Antibody Fv variants against an Azospirillum ferredoxin-type protein

The target is a 4Fe-4S ferredoxin-type domain-containing protein from Azospirillum: MAISRADLFRGRLRSESRPSEAPQALEARIGAACLSYTGTDCRMCGDHCDHGAIRFRPLGRGRWLPIVEEGGCTGCGDCAAVCPVKAVTMEPVAA

The starting antibody Fv is: VH: QVQLVQSGAEVKKPGASVKVSCKAFGYTDTGIAIHWVRQAPGQGLEWVGWISLFSGYANYAQKFQGRVTMTRDTSISTAYMELSRLRSDDTAVYYCARRDGGYPALAIWGQGTMVTVSS VL: DIQMTQSPSSVSASVGDRVTIACRASESVRNFLNWYQQRPGKAPQLLIYAASKLQSGVPSRFSGSGSGTDFTLTINSLQPEDFATYYCQQYFSNPWTFGGGTKLEIK

In silico complex, binder last:
Amino acid sequence: MAISRADLFRGRLRSESRPSEAPQALEARIGAACLSYTGTDCRMCGDHCDHGAIRFRPLGRGRWLPIVEEGGCTGCGDCAAVCPVKAVTMEPVAA
Amino acid sequence: QVQLVQSGAEVKKPGASVKVSCKAFGYTDTGIAIHWVRQAPGQGLEWVGWISLFSGYANYAQKFQGRVTMTRDTSISTAYMELSRLRSDDTAVYYCARRDGGYPALAIWGQGTMVTVSS
Amino acid sequence: DIQMTQSPSSVSASVGDRVTIACRASESVRNFLNWYQQRPGKAPQLLIYAASKLQSGVPSRFSGSGSGTDFTLTINSLQPEDFATYYCQQYFSNPWTFGGGTKLEIK
């Protein structure tokens, strides 16, 4: 049994509909450098996500936990492009 | 194999509410969202929104904001869509669907639930 | 909302024909576009994702092309099972929107 999520392509059996040249599906990951973690009111990634995929959960004391929701994330990378501290990376969807 | 099985057809009066269920069978990554799409008779497809079976967070198309509520029960791998203040133009087949992998493409669909709203 | 306009709305064709269906977005959706087939009385089935990638199990006579605002689904050498309605769908922005559909009928 292959997949926890994401990469469902199996190398064992030849598929008539292979993804040819495209990279693996990507999702955003927001790391510890995010300014919202330290109390700076930064919402750049959320404000630039046209899919509503990024929400912020309060941690108290002006700090926020950014969360990327799979249902909205398309892998477009816009959030990574606008992050002022490069806390957002685009990573392959885990298998 | 992942399958989505929906609740049976419903007949409702205008002003009522309907709640449609979508149960996931087979191996499922708990982080995968269930999308809801409807199709009025003889018409095209209309996206309603999605809910995460993992977090319960939901996102609705603006057209349905205030009338749709999506919920889930993780213990039975089931998503629900409730539409309130029904009108005759809510008559449609309501589908649940999800991705099969990372691409945002709806590869797995439920069989559909016919909801008829008539006086 | 991004409007998706399909043309033609219907087409009559014979087995063996080549058919082309167009889909135009009201603004760029990059390559964030899917194609679905729907047979009468059935749920839609995914054919093409990311504008041009063929879903597993879909015959190679189907192909997708385009980017930005203009997209095309091509069916080479139509088979009897291809008589259905076809929808494009963008996922570039919320809400996800579908084209109005193209009904492919046997001539």

Binder residues carry H: or L: for the heavy or light chain and are numbered sequentially along each, not by an antibody scheme. Target residues have no prefix. All structures and binding effects here come from computation rather than experiment.

The site is mostly loop, centred on the stretch from E69 to D78. At the start, H:W50 lies across E69, G71 and G72, H:R99 forms a salt bridge with E70, and H:P104, L:F32 and L:Y91 gather around T74. Elsewhere, CDR-L3 meets H51, L:R30 pairs with D78, and H:Y103 reaches A25.

1. Here H:D100->I is predicted to keep binding about steady. Neither aspartate nor isoleucine makes a lasting target contact from this CDR-H3 position, which may be why trading a charge for a hydrophobic group matters so little. The starting Fv remains the working design.

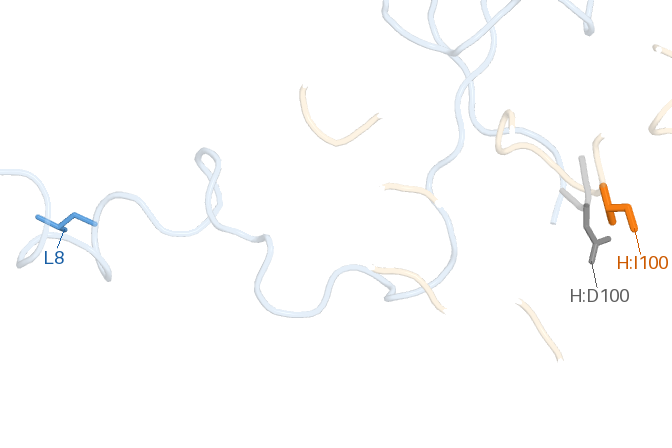
H:D100->I is shown with target residue L8, with the old side chain in gray, the new one in orange and the target in blue. Only one of the repeated predictions is pictured each time, with dashes for its possible hydrogen bonds; a bond that most other predictions lack is treated as absent in the text.

2. Introduced into CDR-L2, L:K53->Y improves the predicted affinity. The lysine only grazes E21 and A22, whereas the tyrosine lies against E21, A22 and P23. An aromatic face is a plausible partner for an alanine and a proline ring. The pose also shifts: H:A33 and H:R99 lose hydrogen bonds to E70, while H:A33 settles against G71 and L:S93 against D50. This mutant becomes the working design.

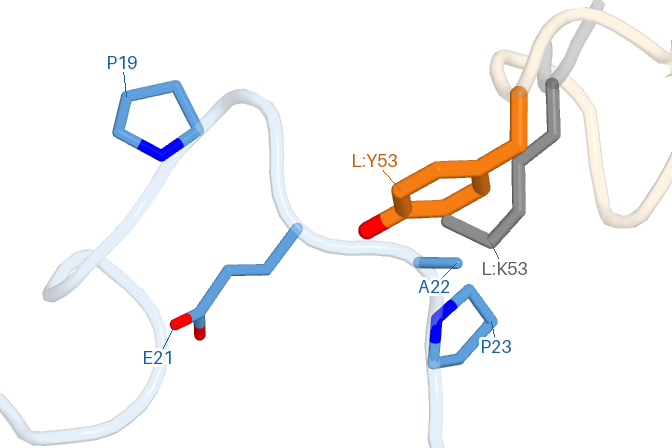
L:K53->Y is shown with target residues P19, E21, A22 and P23.

3. The binder with L:Y49->M should bind about as avidly as the working design. This framework tyrosine rests on P23, and the methionine rests on A22 instead, apparently an even exchange of nonpolar contact. The working design stays as it is.

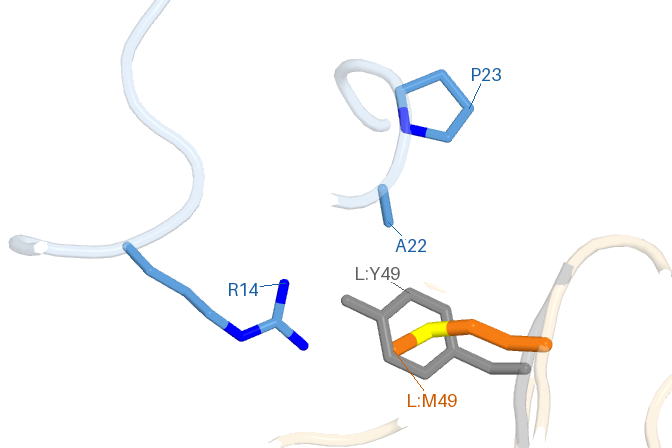
L:Y49->M is shown with target residues R14, A22 and P23.

4. When H:P104->Y and L:Y91->T are applied together, binding is expected to weaken sharply. The original residues, in CDR-H3 and CDR-L3, both sit against T74. The mutant cannot be placed reliably on the target, so its contacts are unknown. Enlarging one side chain while shrinking the other may spoil the fit around T74, but neither can be blamed separately. Both changes are dropped.

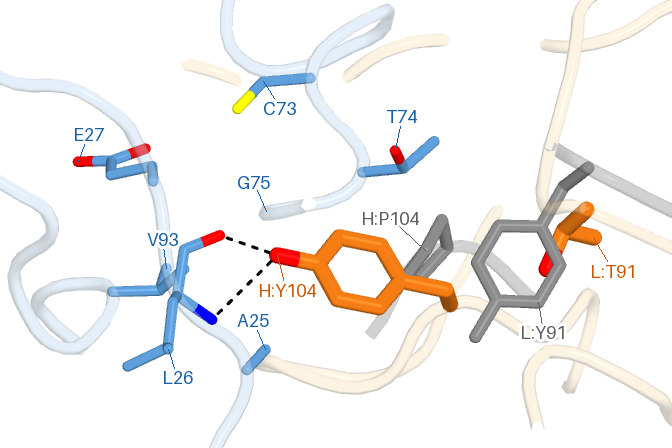
H:P104->Y and L:Y91->T are shown with target residues including A25, C73, T74 and V93.

5. Combining L:Y49->M with L:F92->D leaves the Fv a stronger binder in the prediction. The methionine gives up P23 and only brushes A22. Since it is neutral alone in mutant 3, the gain probably comes from the aspartate in CDR-L3, at least in this pairing. The contacts do not explain why: the backbone hydrogen bond from L:92 to H51 persists, and L:R30 even loses a hydrogen bond to the C76 backbone. Both changes enter the working design.

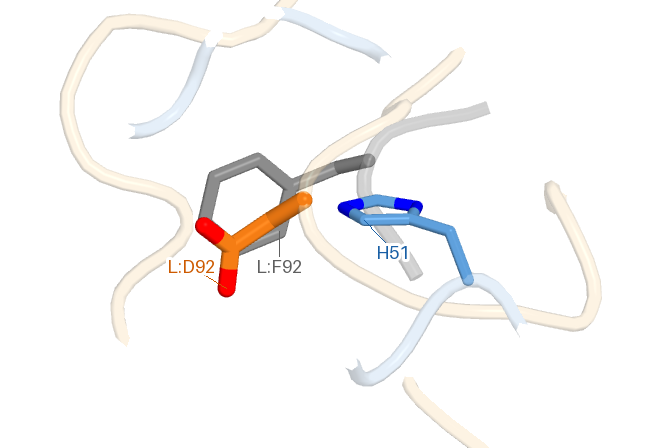
L:F92->D is shown with target residue H51.

6. H:G102->P, in CDR-H3, weakens the computed affinity. Glycine scarcely reaches A25 and V93, while proline sits against both, so added contact is no guarantee of a gain. Proline restricts the backbone and removes an amide hydrogen, which may cost this loop more than the packing returns. The glycine stays.

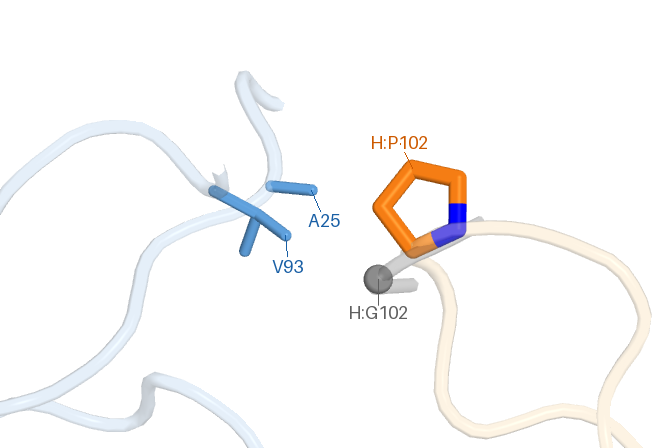
H:G102->P is shown with target residues A25 and V93.

7. Here H:D100->G together with L:Y91->F raises predicted binding. H:100 still has no stable contact, and the L:91 ring stays against T74 without its hydroxyl. The new contacts lie elsewhere: H:G31 forms a main-chain hydrogen bond with the G71 backbone, and L:M49 closes onto P23. The Fv may seat itself better, though neither change is tested alone. Both are carried forward.

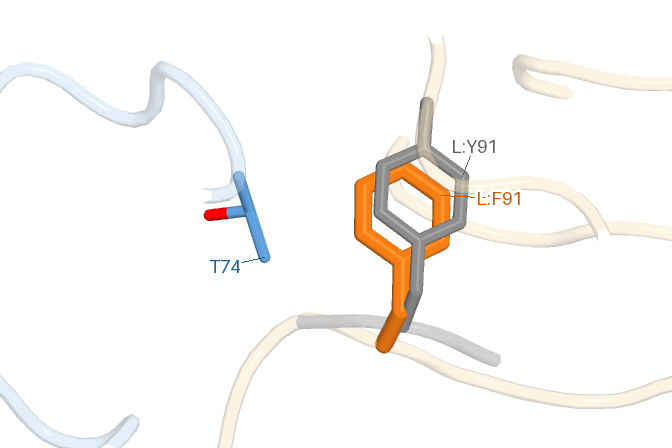
L:Y91->F is shown with target residue T74.

8. Introduced together, H:G31->N and H:Y103->I severely compromise the modelled affinity. In CDR-H1, the asparagine contacts and hydrogen-bonds to E70, replacing the glycine's backbone bond with G71, and H:R99 gains a bond to the E70 backbone. In CDR-H3, the isoleucine still meets P23 and A25, but L:M49 and L:A50 both lose P23. The bonds to E70 seem poor compensation for those losses, whichever change is responsible. Neither is kept.

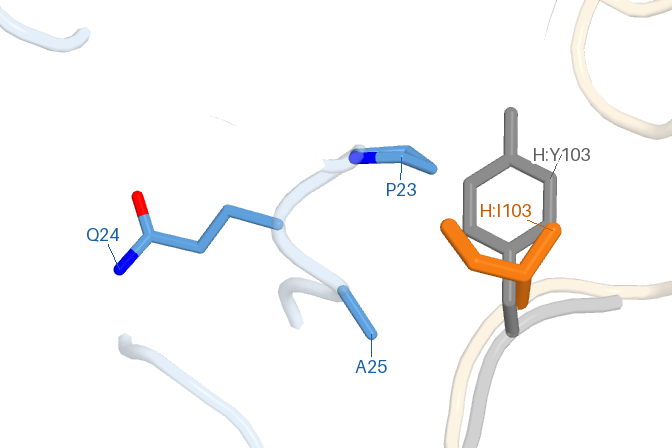
H:Y103->I is shown with target residues P23, Q24 and A25, with the old binder superimposed on the new pose.

9. The binder with H:Y57->K and L:F32->L should bind far less avidly than the working design. The CDR-H2 tyrosine lies along R55 and E69 and hydrogen-bonds to the G52 backbone. Lysine keeps only E69, and its charge may be unwelcome near R55. In CDR-L1, leucine loses the phenylalanine's hold on C76. L:N94 gains a hydrogen bond to H51, but both changed positions lose contact and either could drive the result. The pair is discarded.

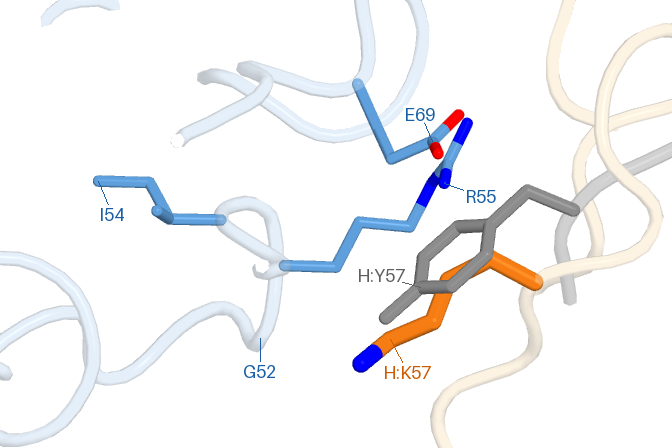
H:Y57->K is shown with target residues G52, I54, R55 and E69.

10. When L:F32->I is applied, the hold on the target should weaken greatly. The phenylalanine covers C76, and with isoleucine no dependable binding geometry emerges. A shorter, branched side chain probably cannot replace the flat ring, which also fits the contact lost by leucine in mutant 9. The working design keeps L:F32.

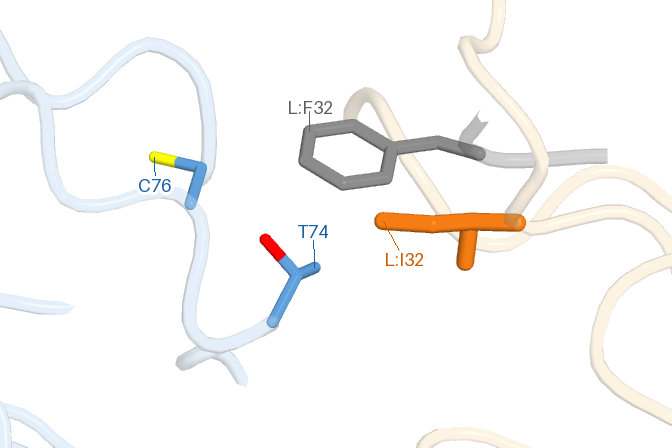
L:F32->I is shown with target residues T74 and C76.

11. H:R99->P with L:Y53->L leaves the Fv a much weaker binder in the model. The CDR-H3 arginine hydrogen-bonds to the backbone of G71 and C73, whereas proline has no donor and makes no lasting contact. Leucine at L:53 keeps P23 but releases E21 and A22. The bond from H:G31 to G71 also goes, although L:N94 gains one to H51. The damage cannot be apportioned, and neither change is retained.

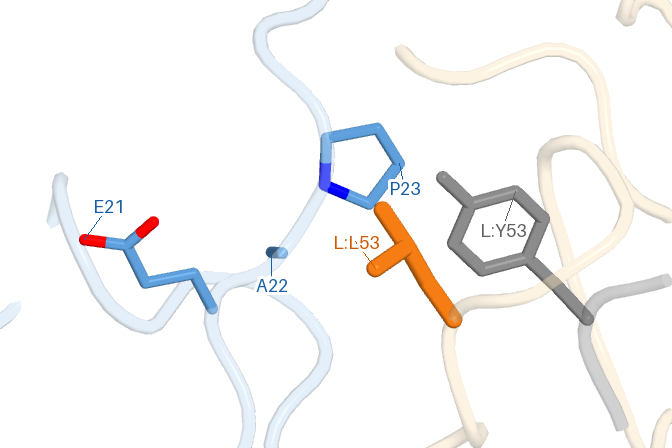
L:Y53->L is shown with target residues E21, A22 and P23.

12. L:S93->K, in CDR-L3, leaves predicted affinity essentially as it is. The lysine keeps the serine's contact with D50 and adds a salt bridge to it, while L:N94 gains a hydrogen bond to H51. The cost of desolvating and ordering a lysine may cancel the benefit. The serine stays.

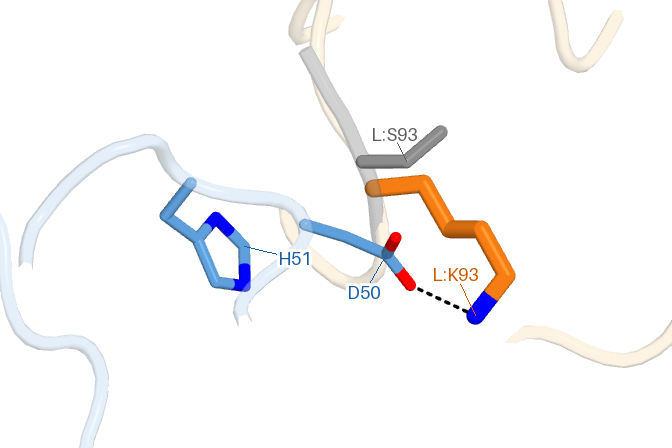
L:S93->K is shown with target residues D50 and H51.

13. Here L:Y53->M lowers computed binding. Like leucine, methionine holds P23 but not E21 or A22, and H:G31 again loses its bond to G71. Hydrophobicity alone seems insufficient, and the breadth of the ring probably matters. The working design is unchanged.

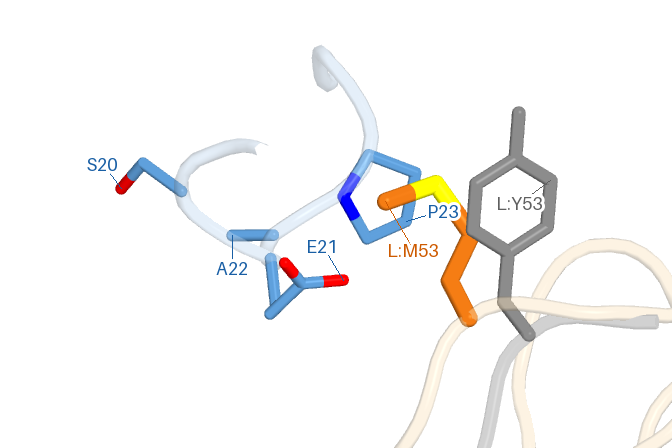
L:Y53->M is shown with target residues S20, E21, A22 and P23.

14. Introduced into the binder, H:Y103->F roughly conserves the expected affinity. The ring remains on P23, though the A25 contact lapses, suggesting that neither that contact nor the hydroxyl contributes much. The tyrosine is kept.

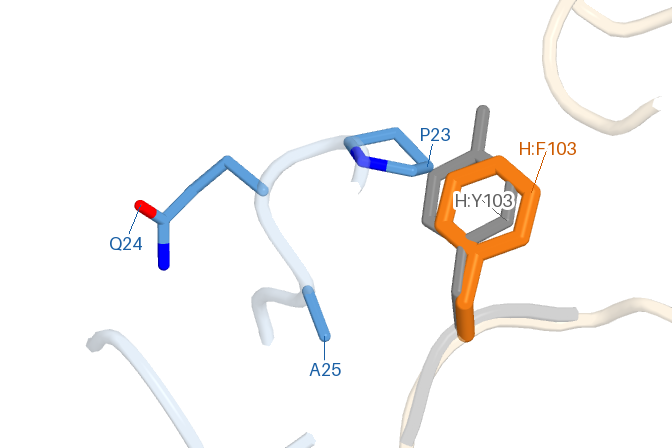
H:Y103->F is shown with target residues P23, Q24 and A25.

15. The binder with H:A33->M and L:F91->T should bind much less avidly than the working design. Methionine in CDR-H1 still meets G71, but H:G31 and H:W50 lose their contacts there, and H:Y103 leaves A25. Threonine only skims H51 and T74. New contacts from H:S52 to E69 and from L:N94 to D50 and H51 do not rescue the mutant. Crowding at G71 and a gap beside T74 are both plausible causes, and both changes are dropped.

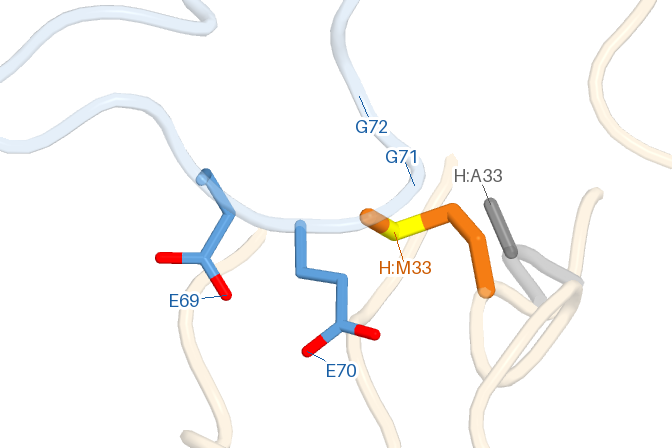
H:A33->M is shown with target residues E69, E70, G71 and G72.

16. When L:Y53->K is applied, restoring the starting residue, binding is predicted to weaken. Lysine keeps only P23, and the bond between H:G31 and G71 is lost. This mirrors mutant 2 and suggests that the tyrosine helps seat the whole Fv. It stays in the working design.

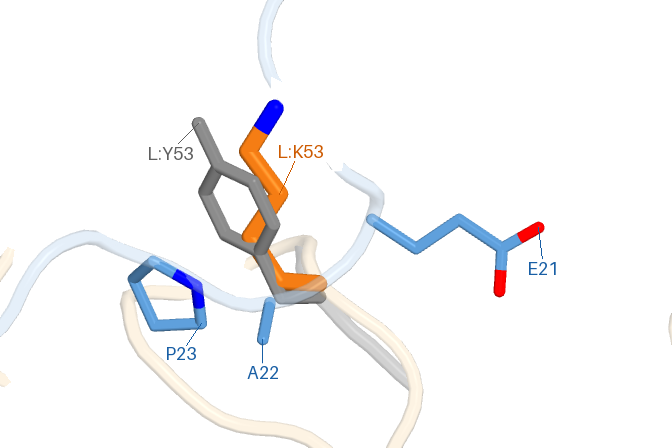
L:Y53->K is shown with target residues E21, A22 and P23.

The best design of the series is mutant 7, which carries H:D100->G, L:Y49->M, L:K53->Y, L:Y91->F and L:F92->D. It is predicted to bind far better than the start, with moderate confidence in the modelled interface.

Its sequence is: VH: QVQLVQSGAEVKKPGASVKVSCKAFGYTDTGIAIHWVRQAPGQGLEWVGWISLFSGYANYAQKFQGRVTMTRDTSISTAYMELSRLRSDDTAVYYCARRGGGYPALAIWGQGTMVTVSS VL: DIQMTQSPSSVSASVGDRVTIACRASESVRNFLNWYQQRPGKAPQLLIMAASYLQSGVPSRFSGSGSGTDFTLTINSLQPEDFATYYCQQFDSNPWTFGGGTKLEIK

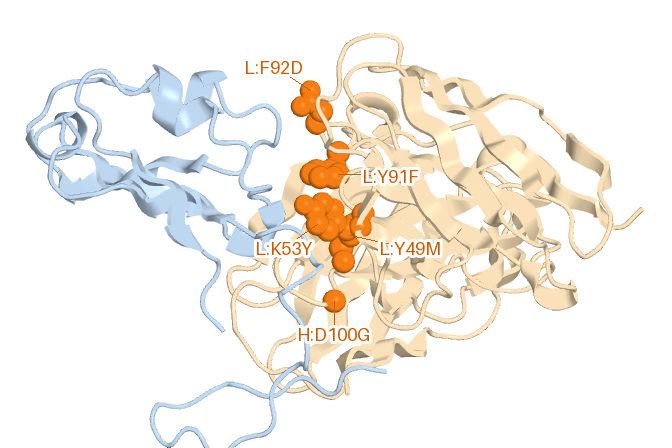
The final complex is shown with the target in pale blue, the binder in pale orange and the side chains that differ from the start as orange spheres.

Against this target, the predictions favor aromatic rings laid on its loops, supported by hydrogen bonds to its backbone. The clearest cases are tyrosine at L:53, spanning E21 to P23, and phenylalanine at L:32, on C76. Paired changes argue less directly for keeping H:P104 and a ring at L:91 around T74, tyrosine at H:57 by R55 and E69, arginine at H:99 for the G71 and C73 backbone, and small residues at H:31 and H:33 beside G71. Aspartate appears preferable to phenylalanine at L:92, and H:103 accepts tyrosine or phenylalanine. H:W50, H:S55, L:R30, L:A50 and L:N94 also line the interface, but no alternatives are tested.

The predictions discourage aliphatic or lysine replacements for the key rings, and proline at H:102. They also give little reason to chase extra polar contacts: a salt bridge to D50 brings no clear gain, and new bonds to E69 or E70 do not offset lost contact around P23, G71 and T74.